Substitutions in a helical minibinder against glycine cleavage system H protein

The starting design is a 66-residue minibinder whose two helices lie across strands and loops of the glycine cleavage system H protein from flowering plants (Mesangiospermae). All structures and binding effects here are computational predictions, not measurements.

Target: MATKLWASRAASYLRISAFHRAFATVPKDLKYTESHEWVKVDGNSATIGITDHAQKHLGDVVYVEFPEVGSSVEQFDSFGAVESVKASSDINSPVSGKVVEFNEELNNGPALINANCYEQGWILKVEMNKPDEVKALMDPDQYTKFCDEEDAKH

Starting binder: SEERRRRILEEFSKVLASMSNQMKFLKRMLRNSSSEKERIEIIEAMNKLKREMELVKEYYRRKLAQ

Backbone model:
Amino acid sequence: MATKLWASRAASYLRISAFHRAFATVPKDLKYTESHEWVKVDGNSATIGITDHAQKHLGDVVYVEFPEVGSSVEQFDSFGAVESVKASSDINSPVSGKVVEFNEELNNGPALINANCYEQGWILKVEMNKPDEVKALMDPDQYTKFCDEEDAKH
Amino acid sequence: SEERRRRILEEFSKVLASMSNQMKFLKRMLRNSSSEKERIEIIEAMNKLKREMELVKEYYRRKLAQ
């Protein structure tokens, strides 16, 4: 009796752990778009990438298309693309501004997006010209709920 | 096999990077062009390269699906 109960508790514990892994942890200091981009704001500076949800859907990333430094991007408009083994996916900007830098490490190591999408796998840095646009973005709790609802419909 | 898939992914990535570099070169030529005829020829080359890039993506994705 005790062995069966222990095994049941261990199995329940393992399912809870696996369940947490299946739901990607959404960083608390970021804002999000419905097209699965994240942005980290520091003053008027914005760092942009794609979420864990997005990179899992894409599979192995093989190439990233960047805009030119000095060009302008507009909120929710495409600035580039991620090419994967399955598909091409546009990357839409969470905010409007001027492109100041792109992540050159992705030229030789695009798989950084799969391995570390929220840190080393950042894509673009923008100097915002309309910082109030951040108010239109989802916070972490809203994005988590959005992903759950999107996954449930499929 | 996993090694075959890894080689194909690496090849796919290298080919796309090479074609992207060619596109950057054409964009620089276009910015530096002073002749309308030259600009038209550069734009035609860019459009051809875009079409070739789409064919390359299709080829590798089919190869990876096998």
């Amino acid at each position: 009796m005790a062995t069966k109960l222990w095994a049941s508790r261990a199995a329940s514990y393992l399912r809870i752990s696996a369940f947490h892994r299946a739901f990607a942890t959404v960083p608390k200091d970021l804002k999000y778009t419905e097209s699965h981009e994240w942005v980290k704001v520091d003053g008027n500076s914005a760092t942009i990438g794609i979420t864990d949800h997005a990179q899992k859907h894409l599979g192995d990333v093989v190439y990233v298309e960047f805009p030119e430094v000095g060009s302008s991007v507009e909120q929710f408009d495409s600035f580039g693309a991620v090419e994967s083994v399955k598909a091409s996916s546009d990357i839409n900007s969470p905010v409007s501004g001027k492109v100041v830098e792109f992540n050159e490490e992705l030229n030789n190591g695009p798989a950084l997006i799969n391995a570390n999408c929220y840190e080393q796998g950042w894509i673009l840095k923008v100097e915002m010209n309309k910082p109030d646009e951040v108010k239109a973005l989802m916070d972490p709790d809203q994005y988590t709920k959005f992903c759950d609802e999107e996954d449930a419909k499929h | 096999s996993e090694e075959r898939r890894r080689r194909i992914l690496e090849e796919f990535s290298k080919v796309l990077a090479s074609m992207s570099n060619q596109m950057k070169f054409l964009k620089r030529m276009l910015r530096n062009s002073s002749s309308e005829k030259e600009r038209i020829e550069i734009i035609e080359a860019m459009n051809k390269l875009k079409r070739e890039m789409e064919l390359v993506k299709e080829y590798y994705r089919r190869k990876l699906a096998q």

On binder helix 1, L9, F12, S13, L16 and S20 cover a patch around target V62 and Y63, flanked by salt bridges from R5 to target D60 and R31 to target E68. On helix 2, K57, R61 and L64 meet the target stretch from E83 to A87. The baseline is the best design so far, initially this one.

1. R61D/L64I changes two helix 2 residues. R61 forms a salt bridge with target E83, hydrogen-bonds to the S84 and A87 backbone, and rests against V85, K86 and A87; L64 touches target V85. The variant is a far poorer predicted binder, with no reliable placement. Aspartate probably cannot reach as far and puts negative charge near target E83.

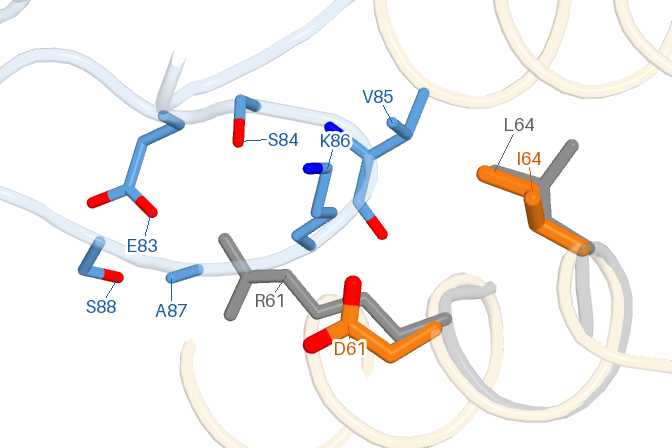
R61D/L64I overlaid on the baseline pose near target E83 to S88, with old side chains gray, new ones orange and target residues blue. These views use one predicted model apiece and draw its polar contacts as dashes; the text goes by what most predictions agree on, which may be fewer bonds.

2. R5Y/R61N replaces the arginines paired with target D60 and E83. This is predicted to impair binding severely, and the pose is uncertain. Asparagine can donate hydrogen bonds, but likely lacks the reach and charge needed at position 61.

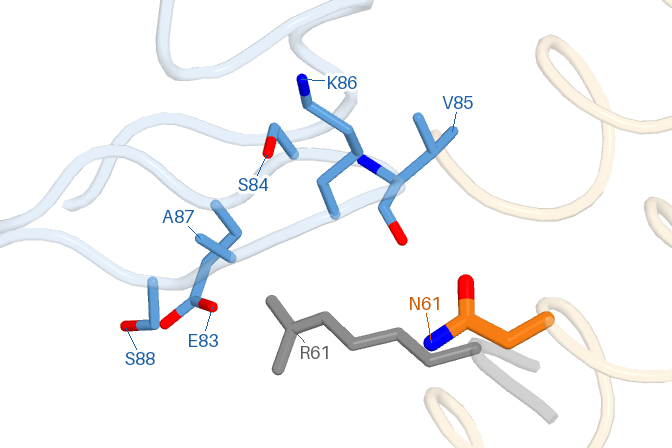
R61N beside target E83 to S88.

3. R5Y/F25A alters helix 1, where R5 pairs with target D60 and F25 makes no lasting target contact. The pair is predicted to improve binding greatly and becomes the baseline. Y5 both hydrogen-bonds to and lies against target D60, while binder L9 trades target V85 for V62. The ring plausibly adds packing while keeping a polar contact, though an indirect contribution from F25A cannot be excluded.

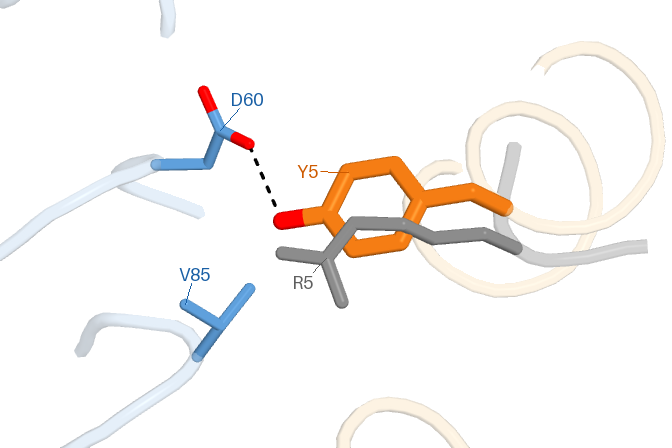
R5Y with target D60 and V85.

4. F12W/R61E enlarges the helix 1 ring touching target V62 and reverses the charge facing target E83. It is predicted to be very harmful. W12 reaches target V62 and V85, but E61 only grazes V85, and binder L9, S13 and K57 lose packing contacts. Losing the arginine network probably outweighs anything the larger ring offers.

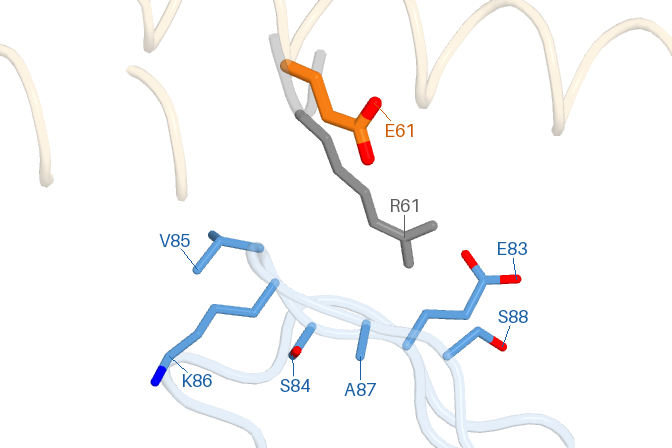
R61E near target E83 to S88.

5. F12I/S13F changes two residues resting on target V62, with S13 also hydrogen-bonding to its backbone. The result is a much poorer predicted binder without a dependable pose. Phenylalanine cannot supply serine's hydrogen bond and may crowd the strand, while isoleucine may cover V62 less well.

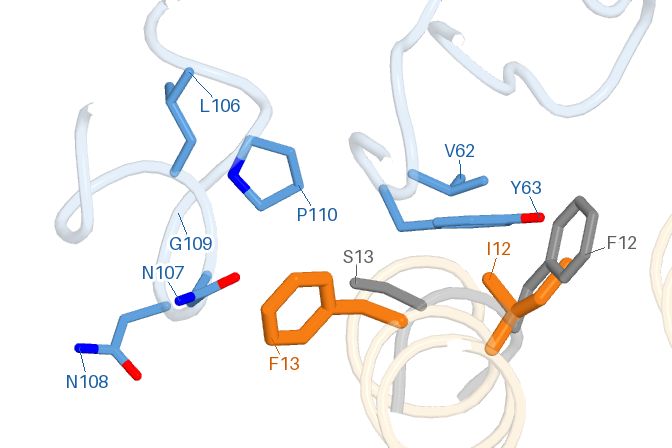
F12I/S13F with target V62, Y63 and L106 to P110.

6. S13M/R61E replaces side chains that hydrogen-bond to the target backbone, at V62 and at S84 and A87 respectively. Binding is predicted to be badly impaired, and no trustworthy complex emerges. Each helix presumably loses a polar anchor.

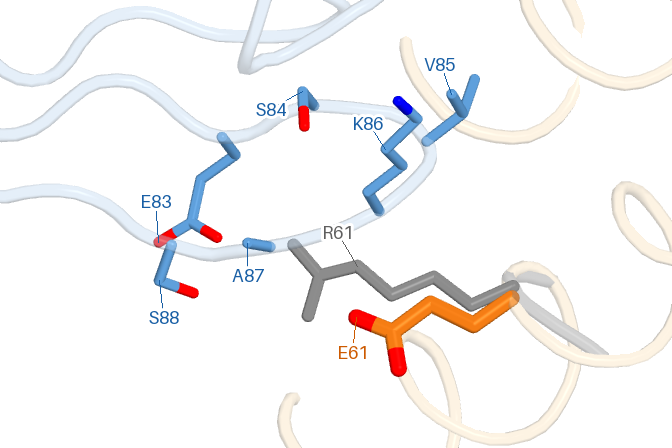
R61E overlaid on the baseline pose beside target E83 to S88.

7. R61F/L64A puts a ring in place of the arginine paired with target E83 and trims the leucine on target V85. This is predicted to be strongly harmful. F61 lies against target V85 and K86, and binder L9 regains V85, but A64 has no persistent contact. Nonpolar packing apparently cannot make up for the lost polar bonds and leucine contact.

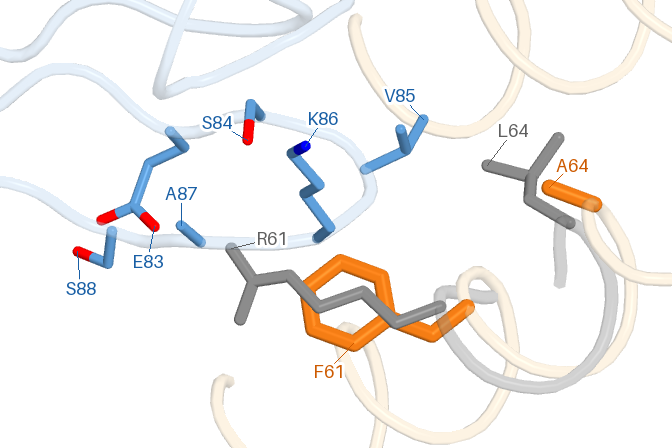
R61F/L64A with target E83 to S88.

8. S20V/R61V replaces helix 1's S20, which touches and hydrogen-bonds to target Y63, along with the arginine facing target E83. The variant is a far poorer predicted binder and cannot be placed confidently. A likely cause is that valine's side chain makes no hydrogen bonds at either site.

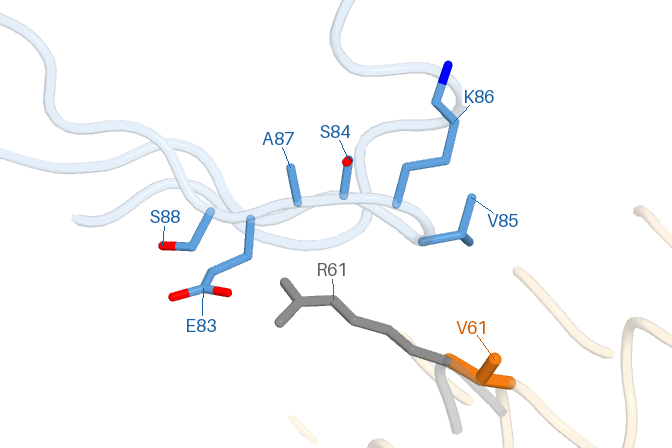
R61V alongside target E83 to S88.

9. S20T/R61T puts threonine at the same two sites, opposite target Y63 and E83. It is predicted to impair binding sharply, leaving the pose unresolved. T20 keeps a hydroxyl, so suspicion falls mainly on the short, neutral T61, although branching at position 20 could also hurt.

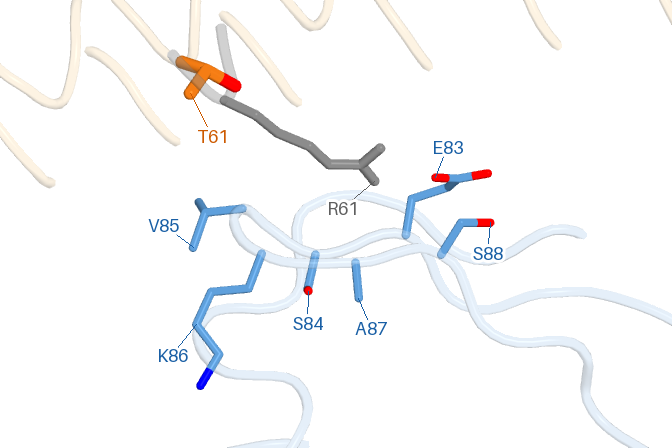
R61T and target E83 to S88.

10. A17M/R61Q lengthens helix 1's A17, which touches target Y63 in the baseline, and neutralizes the arginine paired with target E83. The combination is predicted to be very harmful. M17 reaches target N107, but Q61 merely brushes V85 and K86, and binder L9 loses target V62. Even a fairly long hydrogen-bond donor seems unable to stand in for arginine.

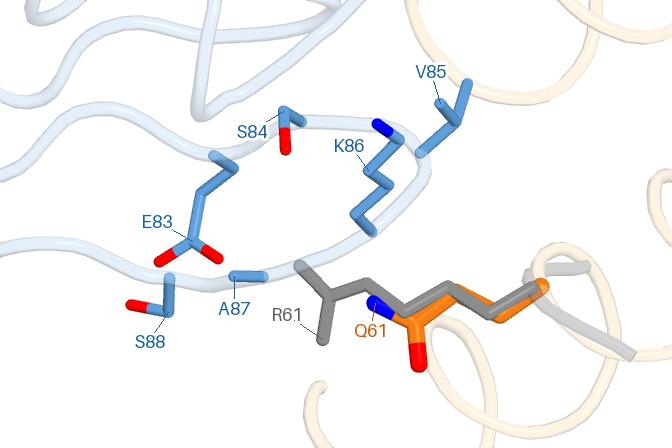
R61Q next to target E83 to S88.

11. Y5R/R61L replaces the tyrosine on target D60 and the arginine spanning target E83 to A87. This gives a much poorer predicted binder with no reliable docking arrangement. Leucine can mimic arginine's hydrocarbon stem but not its charged tip, and losing Y5 may add to the cost.

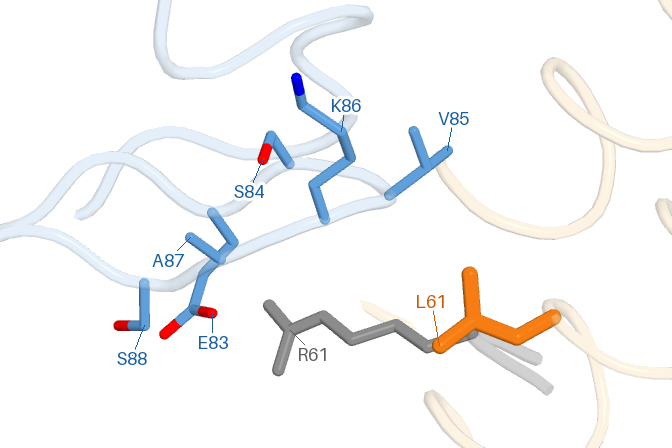
R61L with target E83 to S88.

12. Y5R/F12W changes the rings contacting target D60 and V62. Binding is predicted to be greatly impaired. R5 restores the D60 salt bridge and W12 touches target V62 and V85, but binder L9 loses V62. Binder R61 stops packing against target V85 and shifts a backbone hydrogen bond from S84 to V85. Tryptophan may crowd its neighbors, though its effect is inseparable from the reversion.

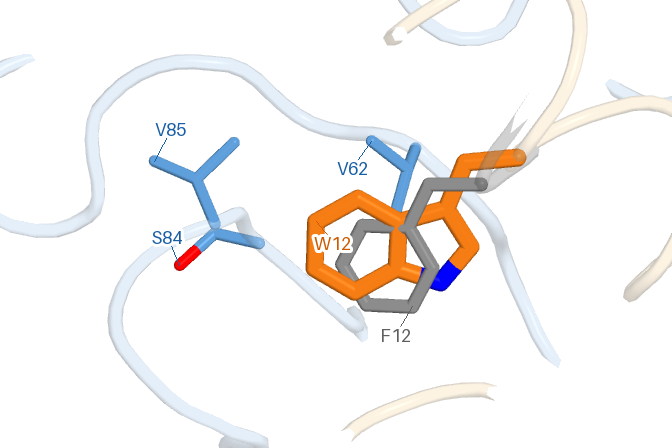
F12W with target V62, S84 and V85.

13. Y5R/S34D replaces the tyrosine on target D60 and a binder loop serine with no stable target contact. It is predicted to be strongly harmful. R5 pairs with D60, D34 does not engage the target, and binder L9 loses target V62. Since A25 is still present, this suggests Y5 drives the gain in variant 3, although S34D could carry its own penalty.

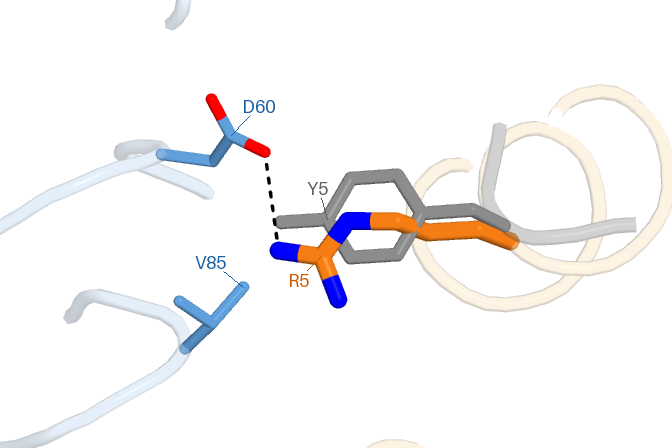
Y5R with target D60 and V85.

14. L9V/R61E shortens the helix 1 leucine on target D60 and V62 and makes the partner of target E83 acidic. The variant is a far poorer predicted binder whose position is uncertain. Repulsion from E83 and thinner packing are both plausible causes.

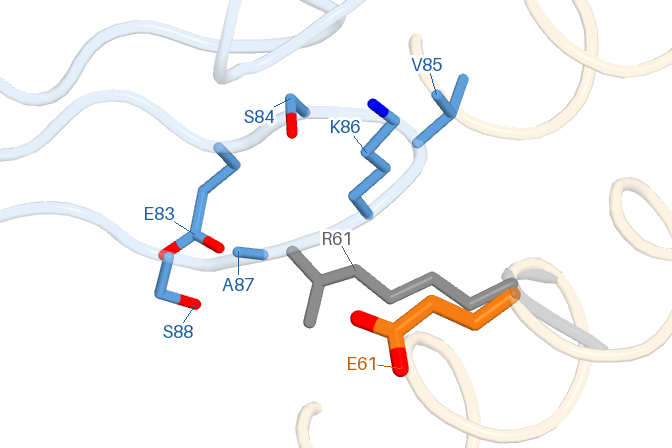
R61E shown with target E83 to S88.

15. R61Y/L64Y swaps two helix 2 residues touching target V85, including the arginine bonded to the nearby backbone. This is predicted to impair binding heavily, with no convincing pose. Two bulky rings may fit this loop poorly, and neither supplies positive charge.

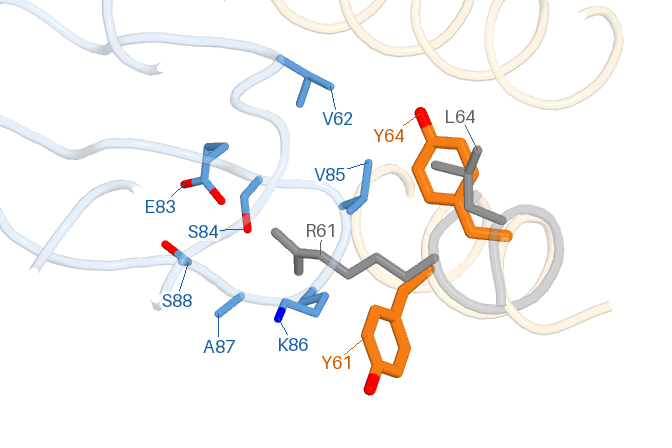
R61Y/L64Y with target V62 and E83 to S88.

16. A17I/S20G changes two helix 1 residues touching target Y63, with S20 also hydrogen-bonded to it. The pair is predicted to be very helpful and becomes the baseline. I17 nestles against target N107 and P110, G20 only skims Y63, and binder L9 regains target V85. Isoleucine likely extends the interface onto a helical part of the target, and glycine may ease the fit near Y63, but neither is tested alone.

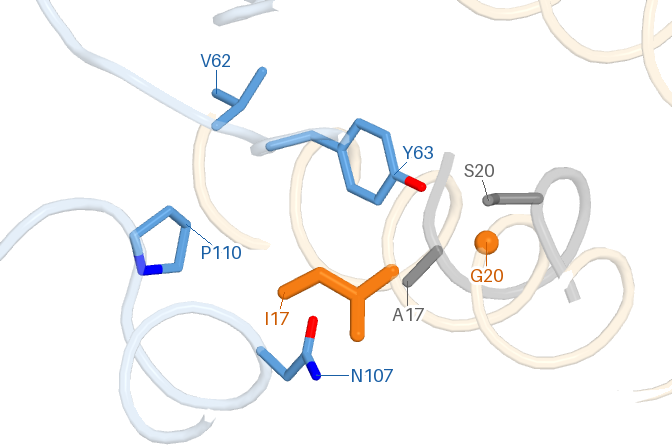
A17I/S20G with target V62, Y63, N107 and P110.

The best design overall carries R5Y/A17I/S20G/F25A and is a far better predicted binder than the start, with a confidently modelled interface.

Final binder: SEERYRRILEEFSKVLISMGNQMKALKRMLRNSSSEKERIEIIEAMNKLKREMELVKEYYRRKLAQ

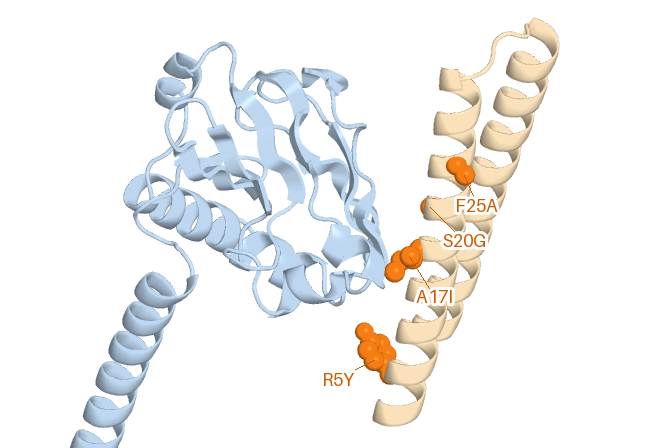
The whole final complex, with the target pale blue, the binder pale orange and side chains that differ from the start as orange spheres.

On helix 2, the predictions favor arginine at binder position 61. In the final model it pairs with target E83, hydrogen-bonds to S88 and the S84 and A87 backbone, and lies along V85 to A87. Every variant replacing it fares far worse, though each also carries a second substitution. Binder K57 adds another salt bridge to E83, while M53 and L64 cover target Y63 and V85.

On helix 1, the predictions favor tyrosine at position 5 against target D60, and nonpolar L9, F12 and L16 over target V62, Y63 and V85. They also favor a small hydrogen-bonding serine at 13, and isoleucine at 17, reaching target N107 and P110, together with glycine at 20. Binder R31 keeps its salt bridge to target E68. The computed outcomes argue against acidic, short or nonpolar replacements for R61 and, more tentatively, against extra bulk at positions 12 and 13 or a return to arginine at 5.